Mutating a nanobody against methylmalonyl-CoA epimerase

The target, methylmalonyl-CoA epimerase: MKINKVDHIGIAVKSIVKALPFYEEVLGLRCIGVETVEEQGVKVAFLAAGETKIELLEPLSEKSPVSMFIKKRGEGIHHLALGVESIEARLAELKEKGIQLIDETPRAGAGGASIAFLHPKSASGVLLELCEKKGGAFHAGN

The starting nanobody, numbered sequentially rather than by an antibody scheme: QVQLVETGGGLVQPGGSLRLSCTASGFISGGYAATWYRQAPGKQRELVAVIETFFGDTNYTDSVRGRFTISRDNTKNMVYLQMNSLKPEDTAVYYCNVGLSKSWGQGTQVTVSS

The two are predicted to dock like this:
């Protein structure tokens, strides 16, 4: 077994404040937290959607990859995160299969998660994230 | 910690070209973007170009758009800035940065003069 679930969908937005009312008031999703993730250069709003989350990603600066994404491609889905156990083992397996990785070793992500990105070329242009929760998502949700 | 070494600067005539290189070594935290900055005497350091890791998208300050090209080679941990059609106002010390590094290298001097 390699993939447990879709952990979250990251959506690039210009402003969480402007985007959040649609998700909360129109769609009825519950915002379960907001976190500034300096390591990733974003502010994140977490919206519960069953077993998964929607993460609204607001860039902290013009240097943020999310800012670059919005400038080039507009607001929209930035990445899809797949929940795994043992992210190091999964990365090792992908390397052996010759899959192009952005992160060859895990890095810190939102909610205390350990994450790694795959190059979008391997996934039909979709930026995939592997995400392993180490039990640290106490204020960022599940 | 990350160490940054910029090379490739020099004296060039207006209209000339230079290719700057940046080598990054050590631990690179949050390294999903690489940037070139420049600082002319008496001025603040300004962003020149950025490239992001995920999709390879680039952006440039208006004064260099169409003349400068940022690129990188992840296999060699190298970032480049190809500078064409150089003008006297491009004279500055050029610095690279990768990820969220707060460390700076010594920079490389670019002087555009007759």
């Amino acid at each position: 077994m390699k993939i447990n679930k879709v952990d979250h969908i990251g959506i690039a937005v210009k402003s969480i404040v402007k985007a959040l009312p649609f998700y909360e008031e129109v769609l009825g999703l519950r915002c379960i937290g907001v976190e500034t993730v300096e390591e990733q250069g974003v502010k994140v709003a977490f919206l519960a959607a069953g077993e998964t989350k929607i993460e609204l990603l607001e860039p902290l600066s013009e240097k943020s990859p999310v800012s670059m994404f919005i400038k080039k491609r507009g607001e929209g889905i930035h990445h899809l995160a797949l929940g795994v156990e043992s992210i190091e083992a999964r990365l090792a397996e992908l390397k052996e299969k010759g899959i192009q990785l952005i992160d060859e070793t895990p890095r810190a992500g939102a909610g205390g998660a350990s994450i790694a990105f795959l190059h979008p070329k391997s996934a039909s242009g979709v930026l995939l994230e592997l995400c392993e929760k180490k039990g640290g998502a106490f204020h960022a949700g599940n | 910690q990350v160490q940054l070494v910029e090379t490739g600067g020099g004296l060039v005539q207006p209209g000339g070209s230079l290719r700057l290189s940046c080598t990054a070594s050590g631990f690179i935290s949050g390294g999903y973007a690489a940037t070139w900055y420049r600082q002319a005497p008496g001025k603040q350091r300004e962003l020149v170009a950025v490239i992001e890791t995920f999709f390879g998208d680039t952006n440039y300050t208006d004064s260099v758009r169409g003349r400068f090209t940022i690129s990188r080679d992840n296999t060699k941990n190298m970032v480049y800035l190809q500078m064409n059609s150089l003008k006297p106002e491009d004279t500055a010390v050029y610095y690279c940065n990768v990820g969220l590094s707060k460390s700076w290298g010594q920079g490389t001097q670019v002087t555009v003069s007759s």

All structures and binding effects described here were predicted, not measured.

Glu52Phe in the binder's CDR2, compared with the starting design as the baseline, produced far looser predicted binding. The glutamate had rested against target Pro65 and Met68. Those hydrophobic neighbours might seem to welcome phenylalanine, but the candidate could not be placed reliably, perhaps because the rigid ring did not fit.

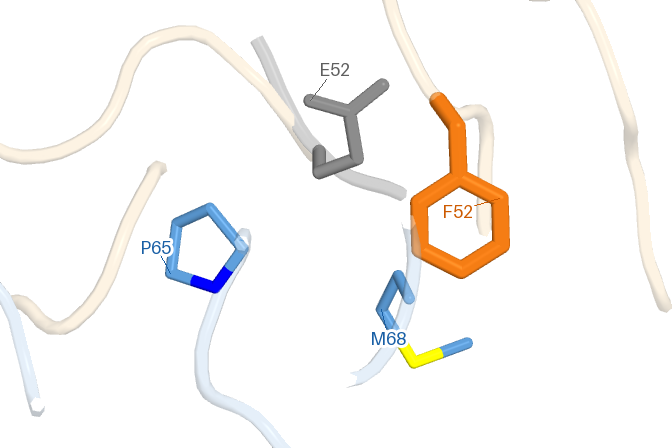
Binder Glu52Phe, with the old side chain in gray, the new one in orange, and target Pro65 and Met68 in blue. In every panel, a dashed line is a polar contact in that particular model; the discussion ignores those that don't recur across predictions.

With Phe27Val, Gly30Tyr and Tyr32Asp in CDR1 and Leu100Ala in CDR3, the binder was predicted to hold the target much more loosely. Binder Tyr32 had lain against target Ile102, Asp103 and Phe117 and hydrogen-bonded to Asp103, while binder Leu100 and the Gly30 backbone had engaged target Glu39. No convincing complex emerged. Replacing a ring with a negative charge beside Asp103 was a plausible cause, though the mutations were not separated.

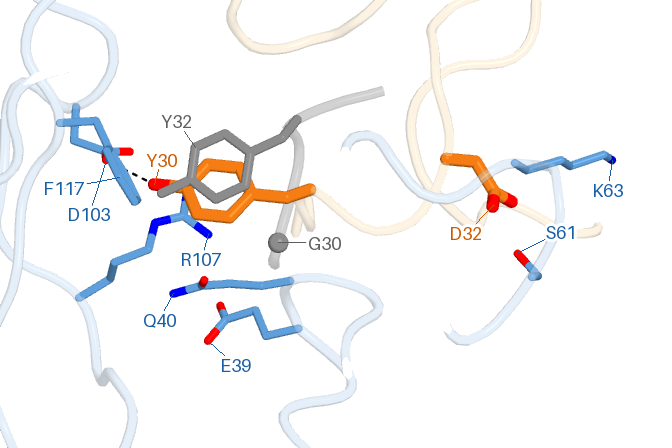
Binder Gly30Tyr and Tyr32Asp, with target residues including Glu39, Asp103, Arg107 and Phe117.

The next candidate carried Thr58Asp in CDR2 and Leu100Phe in CDR3; its computed affinity rose above the baseline's. Leucine had packed only against target Glu39, whereas phenylalanine also covered Gln40, Gly41 and Lys63, suggesting that a broad ring suited this loop surface. Binder position 58 only grazed target Met68 before and after. Elsewhere, binder Tyr32 gained packing and a hydrogen bond with target Arg107, and binder Ala33 settled against target Pro65. Both mutations entered the baseline.

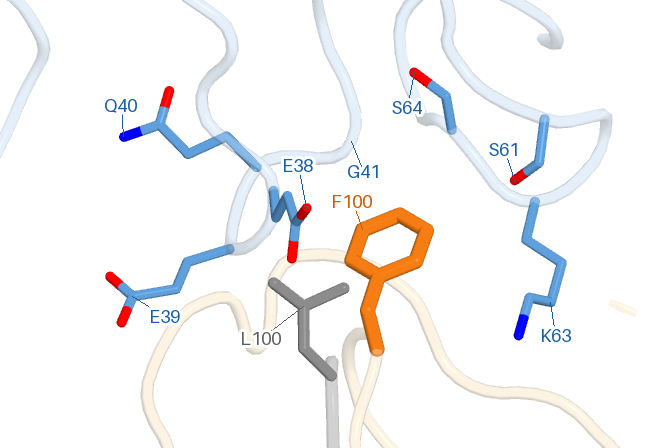
Binder Leu100Phe, with target residues including Glu39, Gln40, Gly41 and Lys63.

Gly30Thr and Ala33Val in CDR1, with Thr53Val and Asn59Asp in CDR2, produced tighter modelled binding than the baseline. Binder Asn59 had only brushed target Met68 and Lys71, but aspartate formed a salt bridge with that helical lysine. This charge pairing was the likeliest contributor, since binder Thr30, Val33 and Val53 made little contact, although binder Tyr32 also picked up target Gln40. All four mutations were carried forward.

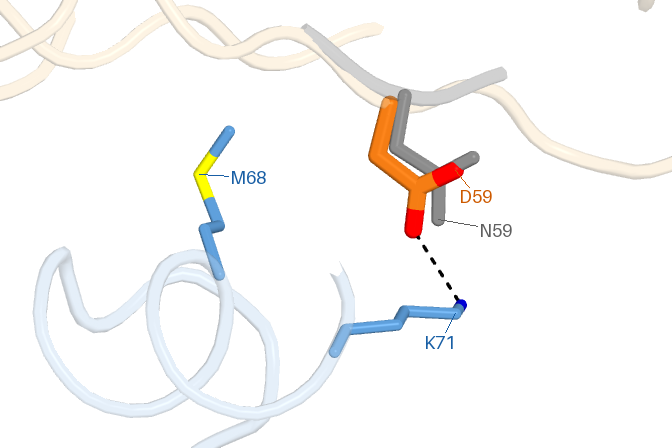
Binder Asn59Asp, with target Met68 and Lys71.

With Phe55Val alone in CDR2, the nanobody was expected to bind far more loosely. The phenylalanine had nestled among target Phe69, Arg73, Pro120 and Leu127. Valine is also hydrophobic but was probably too short to span this patch, and the candidate had no dependable bound position. Phe55 stayed.

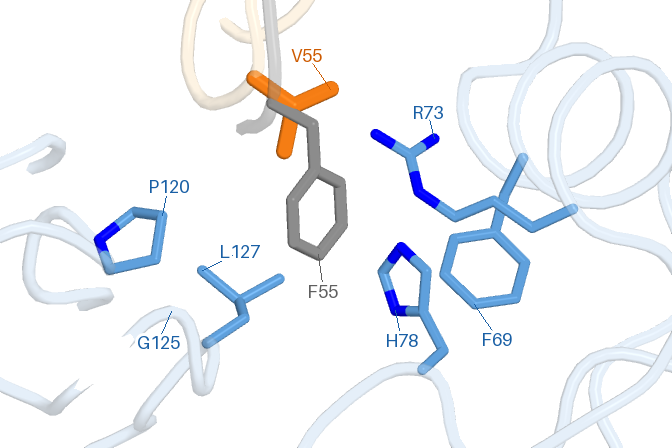
Binder Phe55Val laid onto the baseline's pose, with target residues including Phe69, Arg73, Pro120 and Leu127.

Another candidate carried Gly31Gln in CDR1; its predicted affinity increased. The glycine had skimmed target Arg107, and the glutamine made no lasting contact, so its own interactions did not explain the gain. However, binder Thr30 now hydrogen-bonded to the backbone of target Ile102 and, through its own backbone, to target Arg107. Binder Val53 closed onto Ile102, while binder Phe54 lost target His78. Replacing a flexible glycine may have favored a better-fitting loop shape. Gln31 joined the baseline.

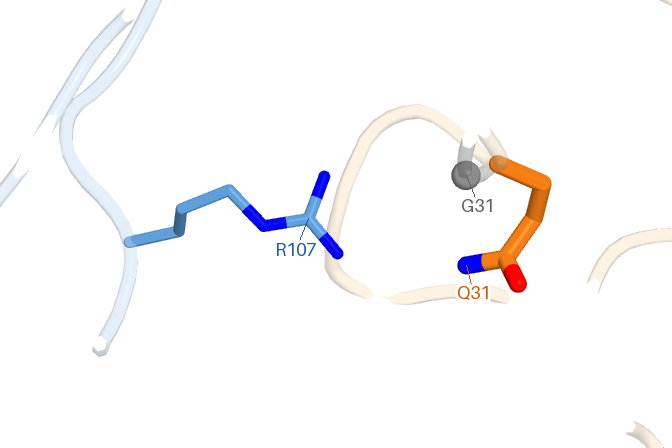
Binder Gly31Gln, with target Arg107.

Phe54Thr in CDR2 and Gly99Lys in CDR3 produced much looser predicted binding than this baseline. Binder Phe54 had occupied a hydrophobic patch formed by target Pro65, Ile102, Phe117 and Leu127, and binder Gly99 had lightly touched target Lys63. No reliable complex was found. A small polar threonine could have left the patch unfilled, and the new lysine could have been repelled by Lys63. Neither was kept.

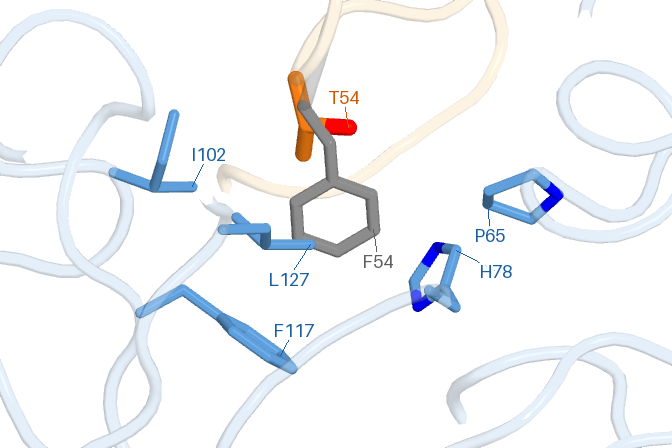
Binder Phe54Thr, with target Pro65, His78, Ile102, Phe117 and Leu127.

With Tyr32Lys, Val33Gln, Phe54Met and Gly99Tyr, the nanobody was modelled as binding far more loosely. Binder Val33 and Gly99 had been marginal, but the rings of Tyr32 and Phe54 had both pressed on target Ile102 and Phe117. Flexible chains probably replaced them poorly, and lysine risked repulsion from target Arg107, though there was no trustworthy structure to check. The baseline stood.

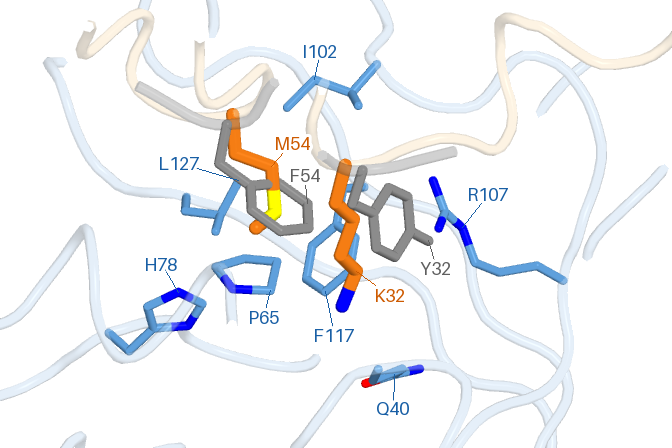
Binder Tyr32Lys and Phe54Met, with target residues including Ile102, Arg107, Phe117 and Leu127.

The following candidate paired Tyr32Phe with Asp59Thr; its computed affinity fell sharply. Binder Phe32 kept most of the tyrosine's packing but, lacking the hydroxyl, lost the hydrogen bonds to target Asp103 and Arg107. Binder Thr59 gave up the salt bridge to target Lys71, and the nanobody shifted on the target. Either polar loss could have mattered, and both mutations were dropped.

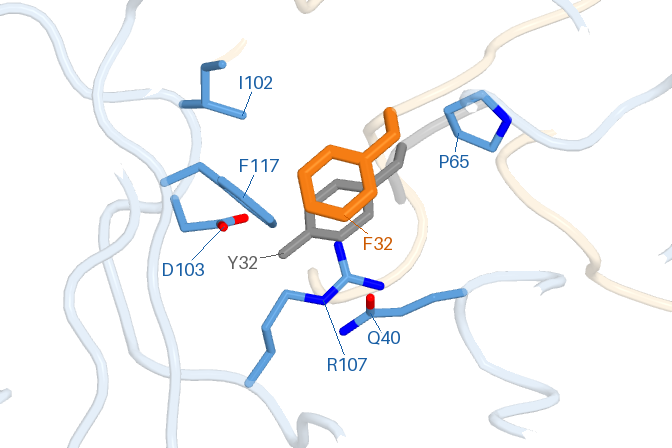
Binder Tyr32Phe, with target residues including Ile102, Asp103, Arg107 and Phe117.

Val50Leu, Phe54Tyr and Asp57Glu in CDR2, together with Gly99Asp, produced far looser predicted binding. Binder Leu50 still met target Met68, and binder Glu57 preserved the packing on target Lys72 and the salt bridge to Arg73. Binder Tyr54 exchanged target Ile102 for His78, while binder Asp99 only grazed target Arg107. Burying a hydroxyl in a hydrophobic patch may have been costly, but these modest contact changes did not account for so large a loss. The baseline was retained.

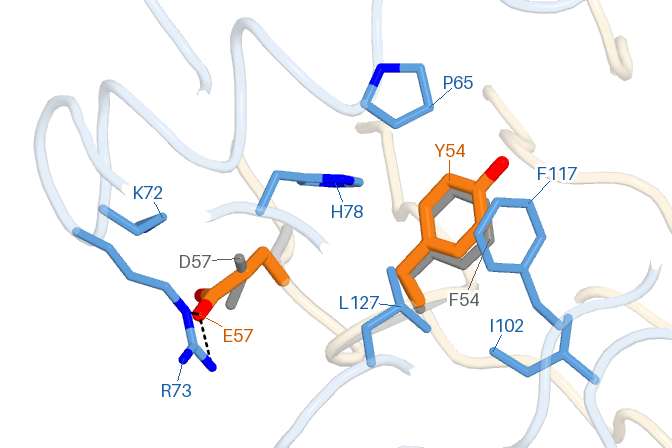
Binder Phe54Tyr and Asp57Glu, with target residues including Lys72, Arg73, His78 and Ile102.

With Ser29Asn, Tyr32Phe and Thr35Val in CDR1, plus Phe100Glu, the binder was expected to hold the target much more loosely. Glutamate abandoned the ring's broad packing and sat near the like charge of target Glu38. Binder Phe32 again lacked the tyrosine's hydrogen bonds, binder Asn29 lost the serine's contact with target Arg107, and binder Thr30 lost its bond to target Ile102. New packing between binder Val35 and target Lys63 evidently did not compensate, and nothing was carried forward.

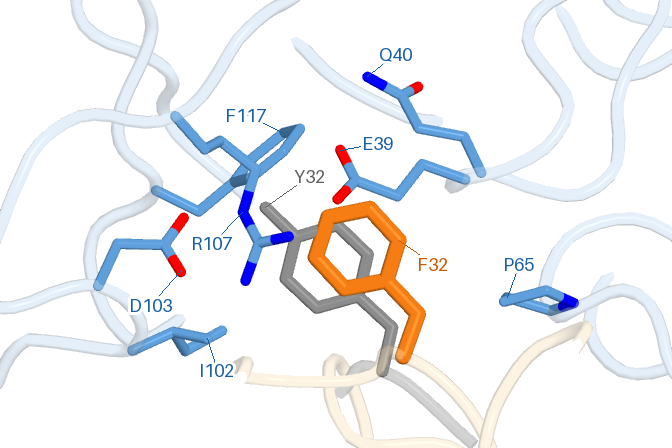
Binder Tyr32Phe, with target residues including Glu39, Gln40, Asp103 and Arg107.

A further candidate carried only Phe54Ile; its modelled affinity dropped far below the baseline's. Isoleucine kept target Ile102 and Leu127 and reached Pro120, but let go of Pro65 and Phe117. Binder Glu52 and Val53 also lost packing, although CDR3 gained contacts along target Lys63 to Pro65. This isolated change suggested that the patch needed the flat shape of phenylalanine as well as its hydrophobicity. Phe54 remained.

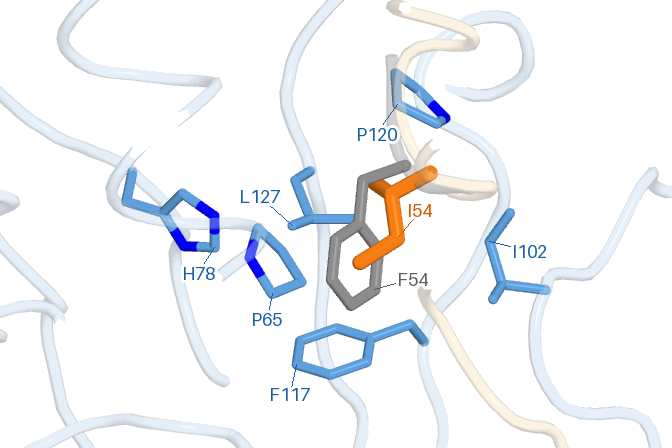
Binder Phe54Ile, with target residues including Pro65, Ile102, Phe117, Pro120 and Leu127.

Tyr32Trp, Ile51Gly, Glu52Tyr and Phe54Val in the binder produced much looser computed binding. No credible bound arrangement was obtained. Larger rings at 32 and 52 may have crowded the interface, valine probably underfilled the patch around target Phe117, and glycine may have slackened CDR2. Their effects could not be separated, and the baseline was unchanged.

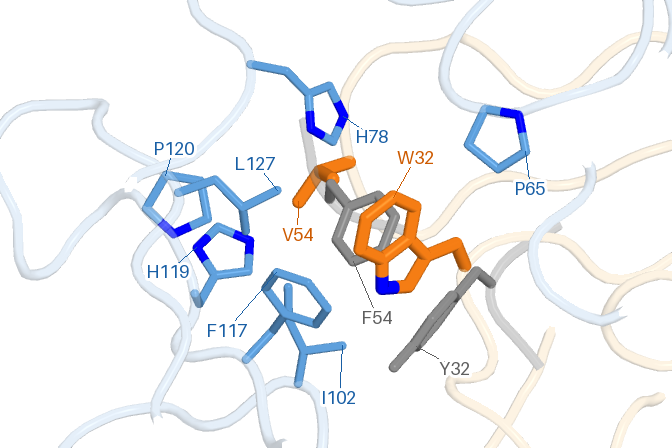
Binder Tyr32Trp and Phe54Val, with target residues including Pro65, Ile102, Phe117 and Leu127.

With Ser29Pro, Thr30Gly, Asp58Thr and Asp59Asn, the nanobody was predicted to bind far more loosely. Binder Pro29 scarcely reached target Arg107, and binder Gly30 kept its backbone bond to that arginine but had no hydroxyl for target Ile102. In CDR2, the backbone bond from Asp58 to target Lys72 disappeared, as did the salt bridge from Asp59 to target Lys71. The aromatic residues alone were apparently insufficient, and the candidate was set aside.

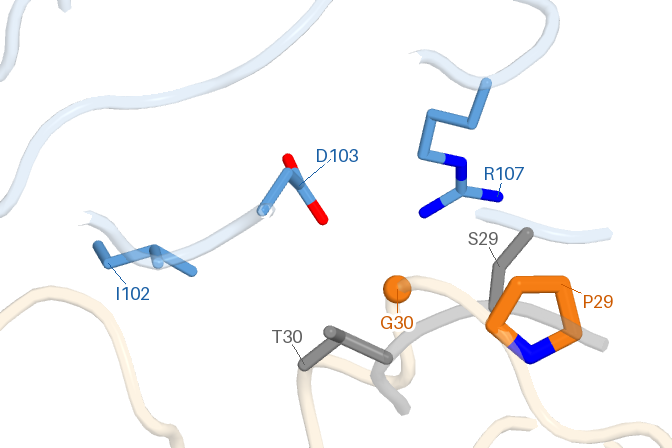
Binder Thr30Gly and Ser29Pro, with target Ile102, Asp103 and Arg107.

The next candidate combined Thr30Gly, Gln31Leu, Ala34Lys and Asp58Thr; its predicted affinity decreased, though less steeply. Binder Gly30 lost the threonine's hydrogen bonds to target Ile102 and Arg107, which may have outweighed the new packing of binder Leu31 on Arg107. Binder Lys34 made no stable contact, and binder Thr58 kept the backbone bond to target Lys72. These mutations were not adopted.

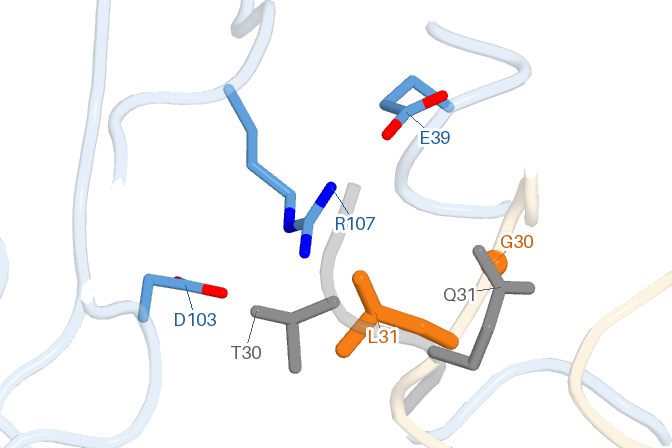
Binder Thr30Gly and Gln31Leu, with the baseline laid onto the new pose beside target Glu39, Asp103 and Arg107.

The best design therefore carried Gly30Thr, Gly31Gln, Ala33Val, Thr53Val, Thr58Asp, Asn59Asp and Leu100Phe, and was predicted to bind far more tightly than the starting nanobody.

Its sequence: QVQLVETGGGLVQPGGSLRLSCTASGFISTQYVATWYRQAPGKQRELVAVIEVFFGDDDYTDSVRGRFTISRDNTKNMVYLQMNSLKPEDTAVYYCNVGFSKSWGQGTQVTVSS

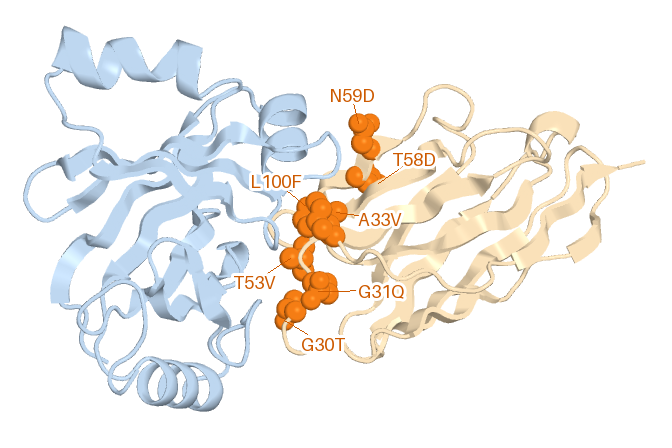
The whole final complex, with the target in pale blue, the binder in pale orange, and side chains that differ from the start as orange spheres.

The predictions favored a binder with aromatic residues at the heart of its interface. Phe54 and Phe55 covered the hydrophobic surface around target Leu127, and single mutations supported both. On evidence from combined mutations, binder position 32 favored tyrosine, whose ring packed while it hydrogen-bonded to target Asp103 and Arg107, and position 100 favored phenylalanine across target Glu39 to Gly41 and Lys63.

Around these rings, the favored binder set Asp57 and Asp59 opposite target Arg73 and Lys71, and offered Thr30 to the backbone of target Ile102, with binder Gln31 apparently helping indirectly. The predictions argued against phenylalanine at binder position 52 and branched aliphatic replacements at 54 or 55. Less directly, they also disfavored polar groups at 54, an acid at 100 near target Glu38, and losing the hydroxyls at 30 and 32 or the charge at 59.